The binder covers a mixed surface on a bacterial polyketide synthase: a helical stretch rich in leucine and tryptophan, together with neighbouring loops that carry glycines and charged side chains. The effects on binding described here, like the structures, come from computation and have not been measured in the laboratory.

Target sequence: MAEKANASGNPVAVVAGGSTGIGASVATRLDEEGYRVVVVGSKSVEEGKAVAASLHDGLFLQADLGEADAAQHVVTAVENRYGRLDTVVYAAGTTVRIPHSDIQAVTDEVWEDILRMNVLGPWRFVRAAESLLKRGGQGNLIVVGALAGVDTGGSSLPYAVSKAAVHHMCKLLGWALGPHVRVNVVAPGFIETRWTEDWAELRSLVTEKAPLHRTGRPEEIAEIVIGLMRSTYVTGQVVVADGGLSLVP

Starting binder sequence: FREELRKVALKIAKKLRKEGSEESNAAADAIYDFIDDMDDSKDDSESTDNKFLIRLLNILEGYPQ

Structure prediction before any mutation:
């Protein structure tokens, strides 16, 4: 039954953290590519339902990906409904905003919360989805990383470390899961949010410094995700998408 | 540049405070701390200005609605 269902119908993708921002744009673009898309979110339930409803064959699943069994529950539901899982995009994440110089504010609890969501979260999805991703022979795992995982910066030291850790984990997984599953990272720089959308002055400052002389949009990150899915000779890579801002001395 | 960055950061922090959510207030707090650090800096080089811009952008990164 699962094998027969997996052989029929369009490919299936899960977008973890697909209710808003980059994840929502990824879900929309996957739908335009013919995917049946499962949007996963925990706190932005109405937004996630709206994203799923806007898609040709969208589904919303509520799950807190910081919980140990959440990824398995999602993957089980996907297998039961579709009999396949071709792509996982992990766009979920969390941070606690702490100045890097304030070491004393970085408690063990802050570390544990951030690592649980940003590192164990995608790891748990890999463990849960491995067999389904391998089954079709052309599986993809794509993680939304961060520039903070490539260079100094980030909203806090443990956040930046978590992004470096998941970047390296994806490199190792690209090696370990080939040839049937490719694993890649998109590391965004500044992407416009609702807080910055109306601030022409901030846009001007970024435009002045960034080599591409403009800010980035979530849809542009989504395009890279689609490109990595199609790039069959690329695995284990981190693609920085920041308009070149990180190159400025 | 730095004066313009300061003015933008302050405007954003005030807007976040008016929104009043736990996350908005945490981001506003981080921005006020950022402004204090920038005001205390004696290094007025272009490279330092770039680092301050990136730091503000990092505070705003991934903030949900």
């Amino acid at each position: 039954m699962a094998e027969k269902a997996n052989a029929s119908g369009n490919p299936v993708a899960v977008v973890a953290g697909g209710s808003t921002g980059i994840g929502a744009s990824v879900a929309t673009r996957l739908d335009e590519e013919g995917y049946r898309v499962v949007v996963v979110g925990s706190k932005s339930v109405e937004e996630g339902k709206a994203v799923a409803a806007s898609l040709h064959d969208g589904l919303f699943l509520q799950a807190d990906l910081g919980e140990a069994d959440a990824a398995q529950h999602v993957v089980t539901a996907v297998e039961n409904r579709y009999g396949r899982l071709d792509t996982v995009v992990y766009a979920a994440g969390t941070t606690v905003r702490i100045p890097h110089s304030d070491i004393q504010a970085v408690t063990d609890e802050v570390w544990e919360d951030i690592l649980r969501m940003n590192v164990l979260g995608p790891w748990r999805f890999v463990r849960a989805a491995e067999s389904l991703l391998k089954r079709g022979g052309q599986g993809n795992l794509i993680v939304v990383g961060a520039l903070a995982g490539v260079d100094t910066g980030g909203s806090s030291l443990p956040y930046a470390v978590s992004k470096a850790a998941v970047h390296h984990m994806c490199k190792l997984l690209g090696w370990a899961l080939g040839p049937h599953v490719r694993v890649n990272v998109v590391a965004p720089g500044f992407i416009e949010t609702r807080w910055t959308e109306d601030w022409a002055e901030l846009r001007s400052l970024v435009t002045e410094k960034a080599p591409l002389h403009r800010t980035g949009r979530p849809e542009e990150i989504a395009e890279i995700v689609i490109g990595l899915m199609r790039s069959t000779y690329v695995t284990g890579q981190v693609v920085v998408a920041d308009g070149g801002l990180s190159l400025v001395p | 540049f730095r004066e313009e960055l300061r003015k933008v950061a302050l405007k954003i922090a005030k807007k976040l405070r008016k929104e009043g959510s736990e996350e908005s207030n945490a981001a506003a707090d981080a921005i006020y701390d950022f402004i204090d650090d920038m005001d205390d800096s004696k290094d007025d080089s272009e490279s330092t200005d770039n680092k301050f811009l990136i730091r503000l952008l990092n505070i705003l990164e991934g903030y949900p609605q």

The binder has three helices and 65 residues. All mutations are in the binder, and every residue named with a number above 65 belongs to the target. Each variant is compared with the parent sequence, meaning the best design up to that point.

## Positions 15, 19, 50 and 60

What happens with K15Q and E19G in helix 1, plus N50M and L60F in helix 3? Predicted binding is about the same, so the parent sequence stays. Gly19 gives up a salt bridge to target Arg194, and Met50 keeps contact with Lys209 but loses the hydrogen bond. In return, Gln15 hydrogen-bonds to Trp199 and Phe60 settles against Trp195, Trp199 and Leu202. The gains and losses may cancel.

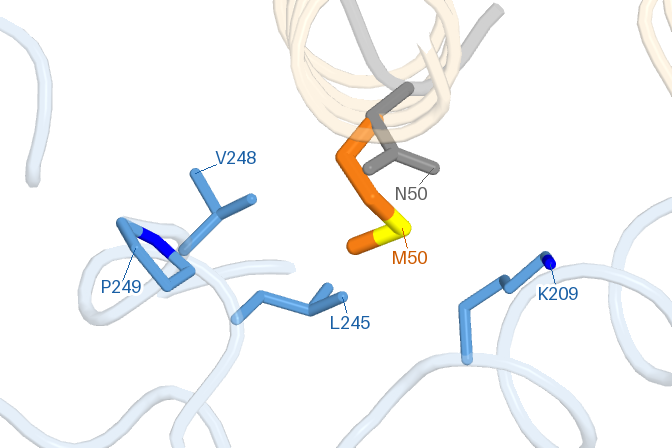
N50M near target Lys209 and Val248, with the old side chain gray, the new one orange and target residues blue. Throughout, dashed lines are the polar contacts of just the one model drawn; a bond that most other predictions lack is treated as absent in the text.

## Positions 11 and 16

How does helix 1 respond to K11L and L16Y? The variant is predicted to bind worse and is set aside. In the parent sequence, Lys11 forms a salt bridge with target Glu201 and Leu16 rests against Trp195. Leucine cannot pair with a charge, and tyrosine needs more room, but the variant has no reliable modelled position to show which matters.

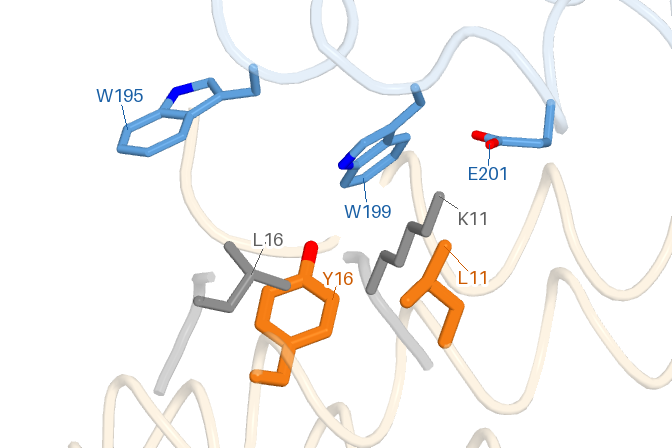
K11L and L16Y beside target Trp195, Trp199 and Glu201.

## Positions 61 and 63

What do E61K and Y63F do in the binder's tail? They are expected to reduce affinity, and neither is kept. Glu61 hydrogen-bonds to target Tyr159 and, through its backbone, to Arg97, which Tyr63 also contacts. The variant cannot be placed with confidence. A lysine near that arginine could be repelled, although the lost tyrosine hydroxyl may also matter.

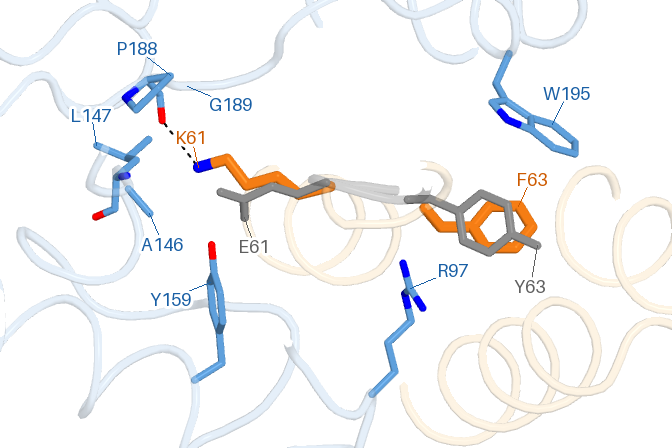
E61K and Y63F near target Arg97 and Tyr159.

## Positions 4 and 50

What follows from E4A in helix 1 and N50T in helix 3? This variant is predicted to bind better and becomes the parent sequence. Position 4 only grazes target Leu205 before and after. Thr50 stays against Lys209 and Val248 without asparagine's hydrogen bond. Binder Glu46 loses its salt bridge to Lys209, while Lys51 gains contact with Val248 and a hydrogen bond to the Pro249 backbone. A small shift of helix 3 may be responsible.

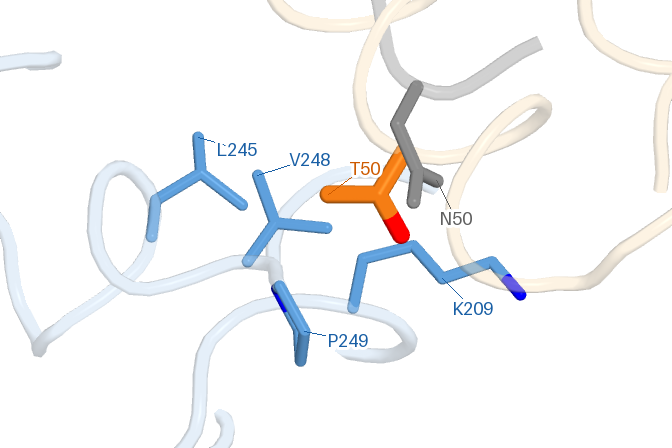
N50T beside target Lys209, Val248 and Pro249.

## Positions 54 and 60

What is the effect of I54V and L60V in helix 3? The pair is expected to reduce affinity and is dropped. Val54 still meets target Leu245, and Val60 lies against Trp195, which leucine only brushed, but binder Lys51 loses its hydrogen bond to Pro249. Valine is smaller than either original residue and less suited to a helix, which may explain the result.

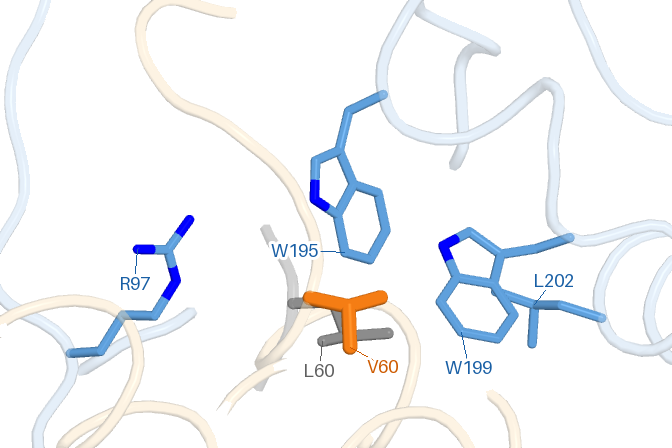
L60V among target Trp195, Trp199 and Leu202.

## Positions 33, 47, 54 and 64

How does the binder fare with D33E, S47A, I54R and P64G? It is predicted to bind better, and all four mutations pass into the parent sequence. In helix 3, Arg54 preserves isoleucine's contact with target Leu245, reaches Ser246 and adds a salt bridge to Asp151. Arginine suits such a border because it has a long hydrocarbon stem and a charged tip. The other three positions make little or no contact, but helix 1 also gains contacts with Trp195, so Arg54 cannot take sole credit.

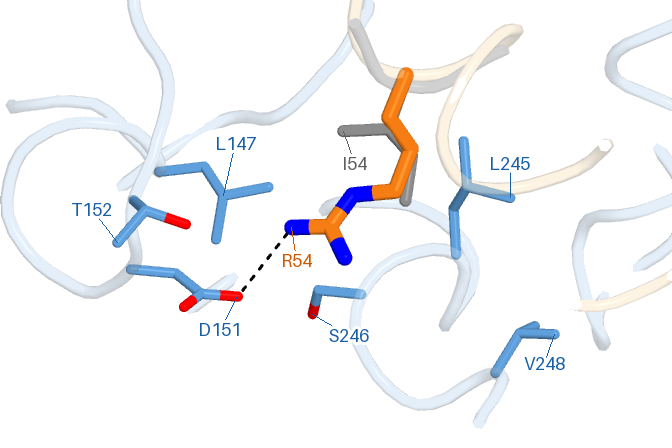
I54R near target Asp151, Leu245 and Ser246.

## Positions 57 and 60

What comes of L57Q and L60V in helix 3? The variant is predicted to bind far worse and is discarded. Leu57 sits among target Phe190, Leu202 and Val206, while Leu60 now rests against Trp195. The variant has no dependable modelled position. Burying a polar amide in that oily pocket is probably costly, though L60V also appeared in an earlier unfavorable pair.

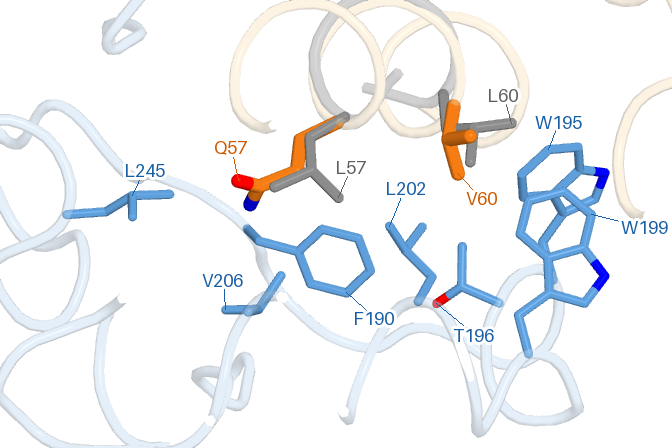
L57Q and L60V near target Phe190, Trp195, Leu202 and Val206.

## Positions 8 and 11

What do V8F and K11L do to helix 1? They are expected to reduce affinity sharply, so the parent sequence stands. Phe8 adds target Trp199 to valine's contacts with Glu201, Leu202 and Leu205. Leu11, however, loses both the Glu201 salt bridge and contact with Trp199, and binder Ile12, Lys15 and Leu16 lose tryptophan contacts. The ring may push the helix away, or the missing charge may release it.

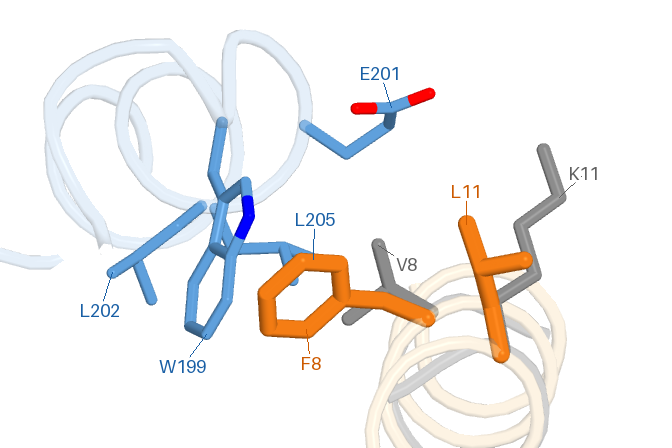
V8F and K11L beside target Trp199, Glu201, Leu202 and Leu205.

## Positions 1, 16, 19 and 33

Where do F1V, L16F, E19S and E33R lead? This variant is predicted to bind much worse and is not retained. At the binder's N-terminus, Phe1 spans target Leu205, Glu208 and Lys209, whereas valine reaches only Lys209. Phe16 and Ser19 lose their hold on Trp195. Arg33 gains contact with Pro99 and new polar bonds appear elsewhere, but these apparently cannot offset a loosened helix 1.

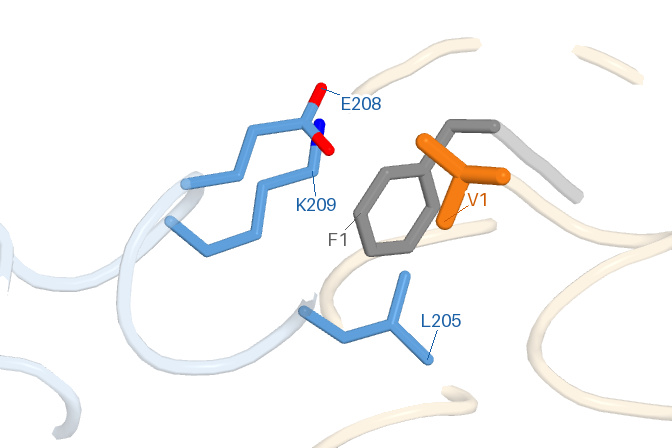
F1V near target Leu205, Glu208 and Lys209.

## Positions 26 and 58

What changes with A26G in helix 2 and N58M in helix 3? The pair is expected to enhance affinity and joins the parent sequence. Met58 gives up asparagine's hydrogen bond to target Gly154 but stays against Gly153 and Gly154, extends to Leu147 and Ala148, and forms a backbone hydrogen bond with Ser155. Its flexible, nonpolar side chain plausibly fills this recess better. Position 26 still only skims Arg97, yet binder Asp29 now meets Pro99 and Glu33 hydrogen-bonds to His100 and Ser101.

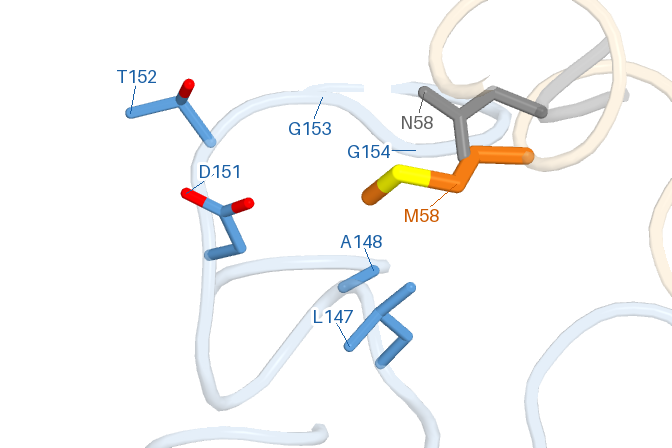
N58M among target Leu147, Ala148, Gly153 and Gly154.

## Positions 19 and 53

What about E19D in helix 1 with L53Y in helix 3? Together they are expected to reduce affinity greatly, and both are left behind. Glu19 by now hardly reaches target Trp195, while Leu53 nestles among Leu205, Val206, Lys209 and Leu245. The variant cannot be positioned reliably, but a bulky tyrosine crowding that site is the likelier cause.

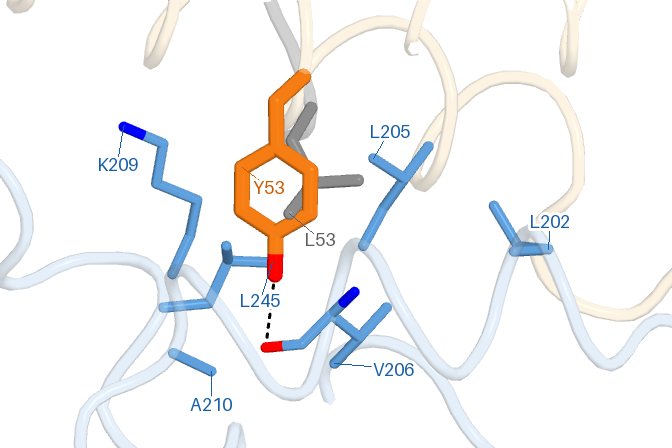
L53Y among target Leu205, Val206, Lys209 and Leu245.

## Positions 27 and 30

How does helix 2 take A27R and A30V? The variant is predicted to bind worse, leaving the parent sequence unchanged. Val30 extends alanine's contact with target Pro99 to Arg97 and Ile98. Arg27 also presses against Arg97, bringing like charges together, and helix 1 loses tryptophan contacts. Repulsion or added bulk may tilt the binder.

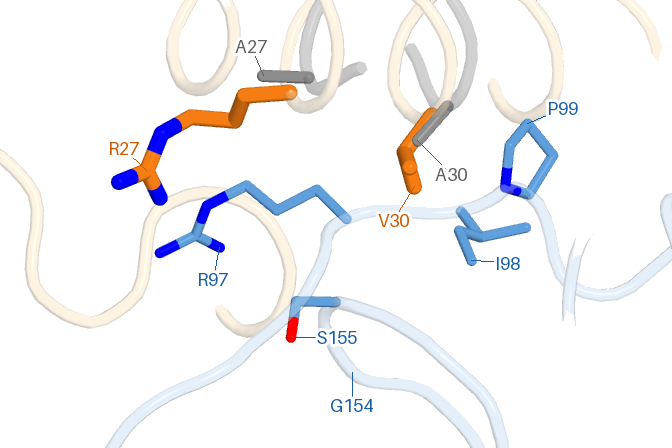
A27R and A30V near target Arg97, Ile98 and Pro99.

## Positions 32, 36, 46 and 61

What results from Y32F, D36R, E46P and E61D? Predicted affinity is essentially unchanged, and the mutations are not carried forward. Positions 32 and 36 make no lasting target contact, and position 46 only grazes Lys209. The shorter Asp61 loses target Tyr159 but keeps its backbone hydrogen bond to Arg97, suggesting that the tyrosine contact is dispensable.

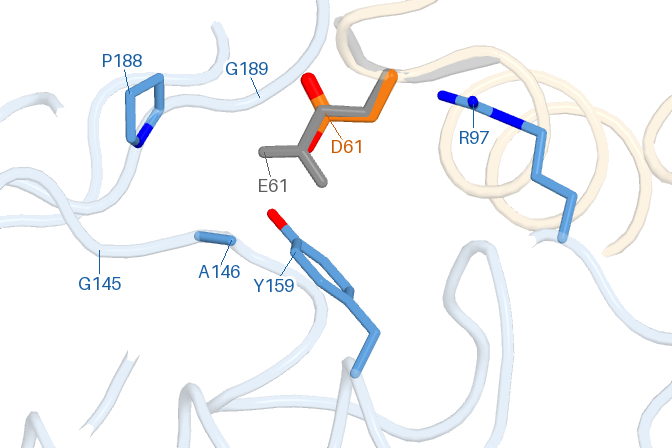
E61D near target Arg97 and Tyr159.

## Positions 57 and 62

What happens with L57M in helix 3 and G62Q in the tail? The design is predicted to bind far worse and is set aside. Met57 touches target Phe190, Leu202 and Val206 just as leucine does, and Gln62 only brushes Arg97 and Tyr159. The contacts do not explain the loss. Leucine's branched shape or glycine's backbone freedom could be important.

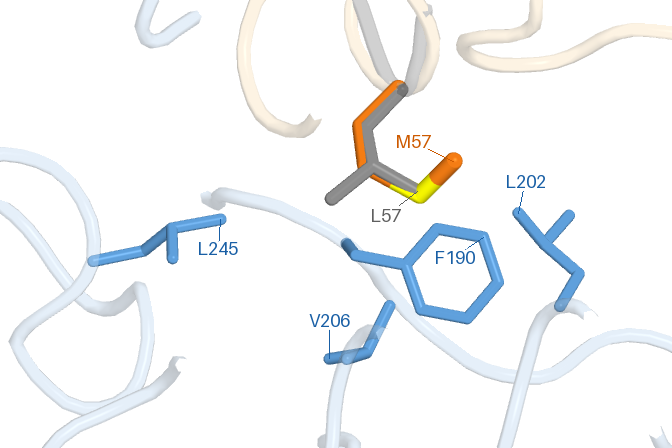
L57M among target Phe190, Leu202 and Val206.

## Positions 26 and 54

What do G26A and R54I do, each restoring a starting residue? The variant is predicted to bind about as well, and the parent sequence is kept. Ile54 stays against target Leu245 and Ser246 but loses arginine's salt bridge to Asp151 and its hydrogen bonds to the target backbone. Ala26 still skims Arg97, helix 2 loses some loop contacts, and binder Lys51 regains Val248. Neither Arg54 nor Gly26 therefore seems essential.

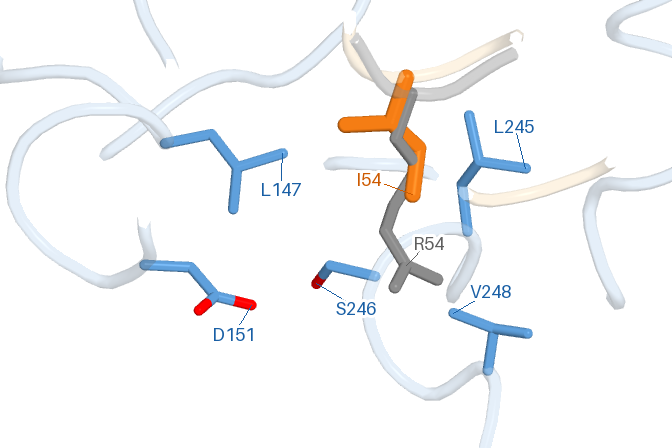
R54I near target Asp151, Leu245 and Ser246.

## The resulting design

The best design carries E4A, A26G, D33E, S47A, N50T, I54R, N58M and P64G. It is predicted to bind far better than the starting binder, with a confidently modelled interface.

Final binder sequence: FREALRKVALKIAKKLRKEGSEESNGAADAIYEFIDDMDDSKDDSEATDTKFLRRLLMILEGYGQ

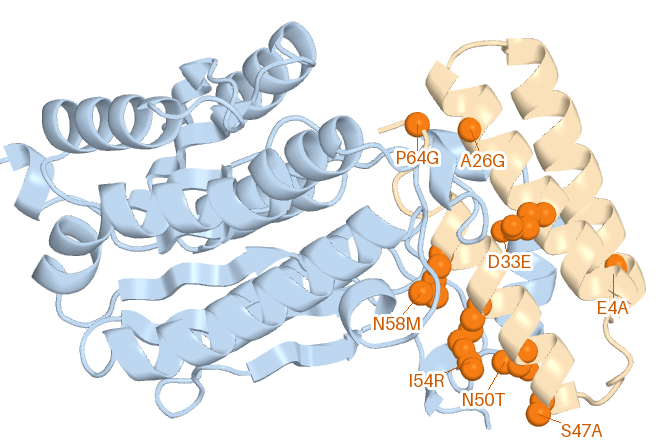
The whole final complex, with the target pale blue, the binder pale orange and side chains that differ from the start as orange spheres.

The predictions favor a nonpolar face on helix 3, though every mutation was tried in combination, so individual roles are inferred. Leucines suit binder positions 53 and 57, against target Phe190, Leu202, Leu205 and Val206. Methionine suits 58, reaching Leu147 and Ala148, and threonine suits 50, beside Val248. Position 54 accepts arginine or isoleucine against Leu245.

At the binder's N-terminal end, the predictions favor keeping Phe1 and a compact Val8 against target Leu205, with Lys11 paired to Glu201 and Ile12 against Trp195 and Trp199. Around target Arg97 and Pro99, they favor small side chains at binder positions 27 and 30 and an acidic one at 61.

The changes to avoid, by the same predictions, are rings at 8 or 53, polar or reshaped side chains at 57, valine at 60, loss of the charge at 11, and new positive charge near target Arg97.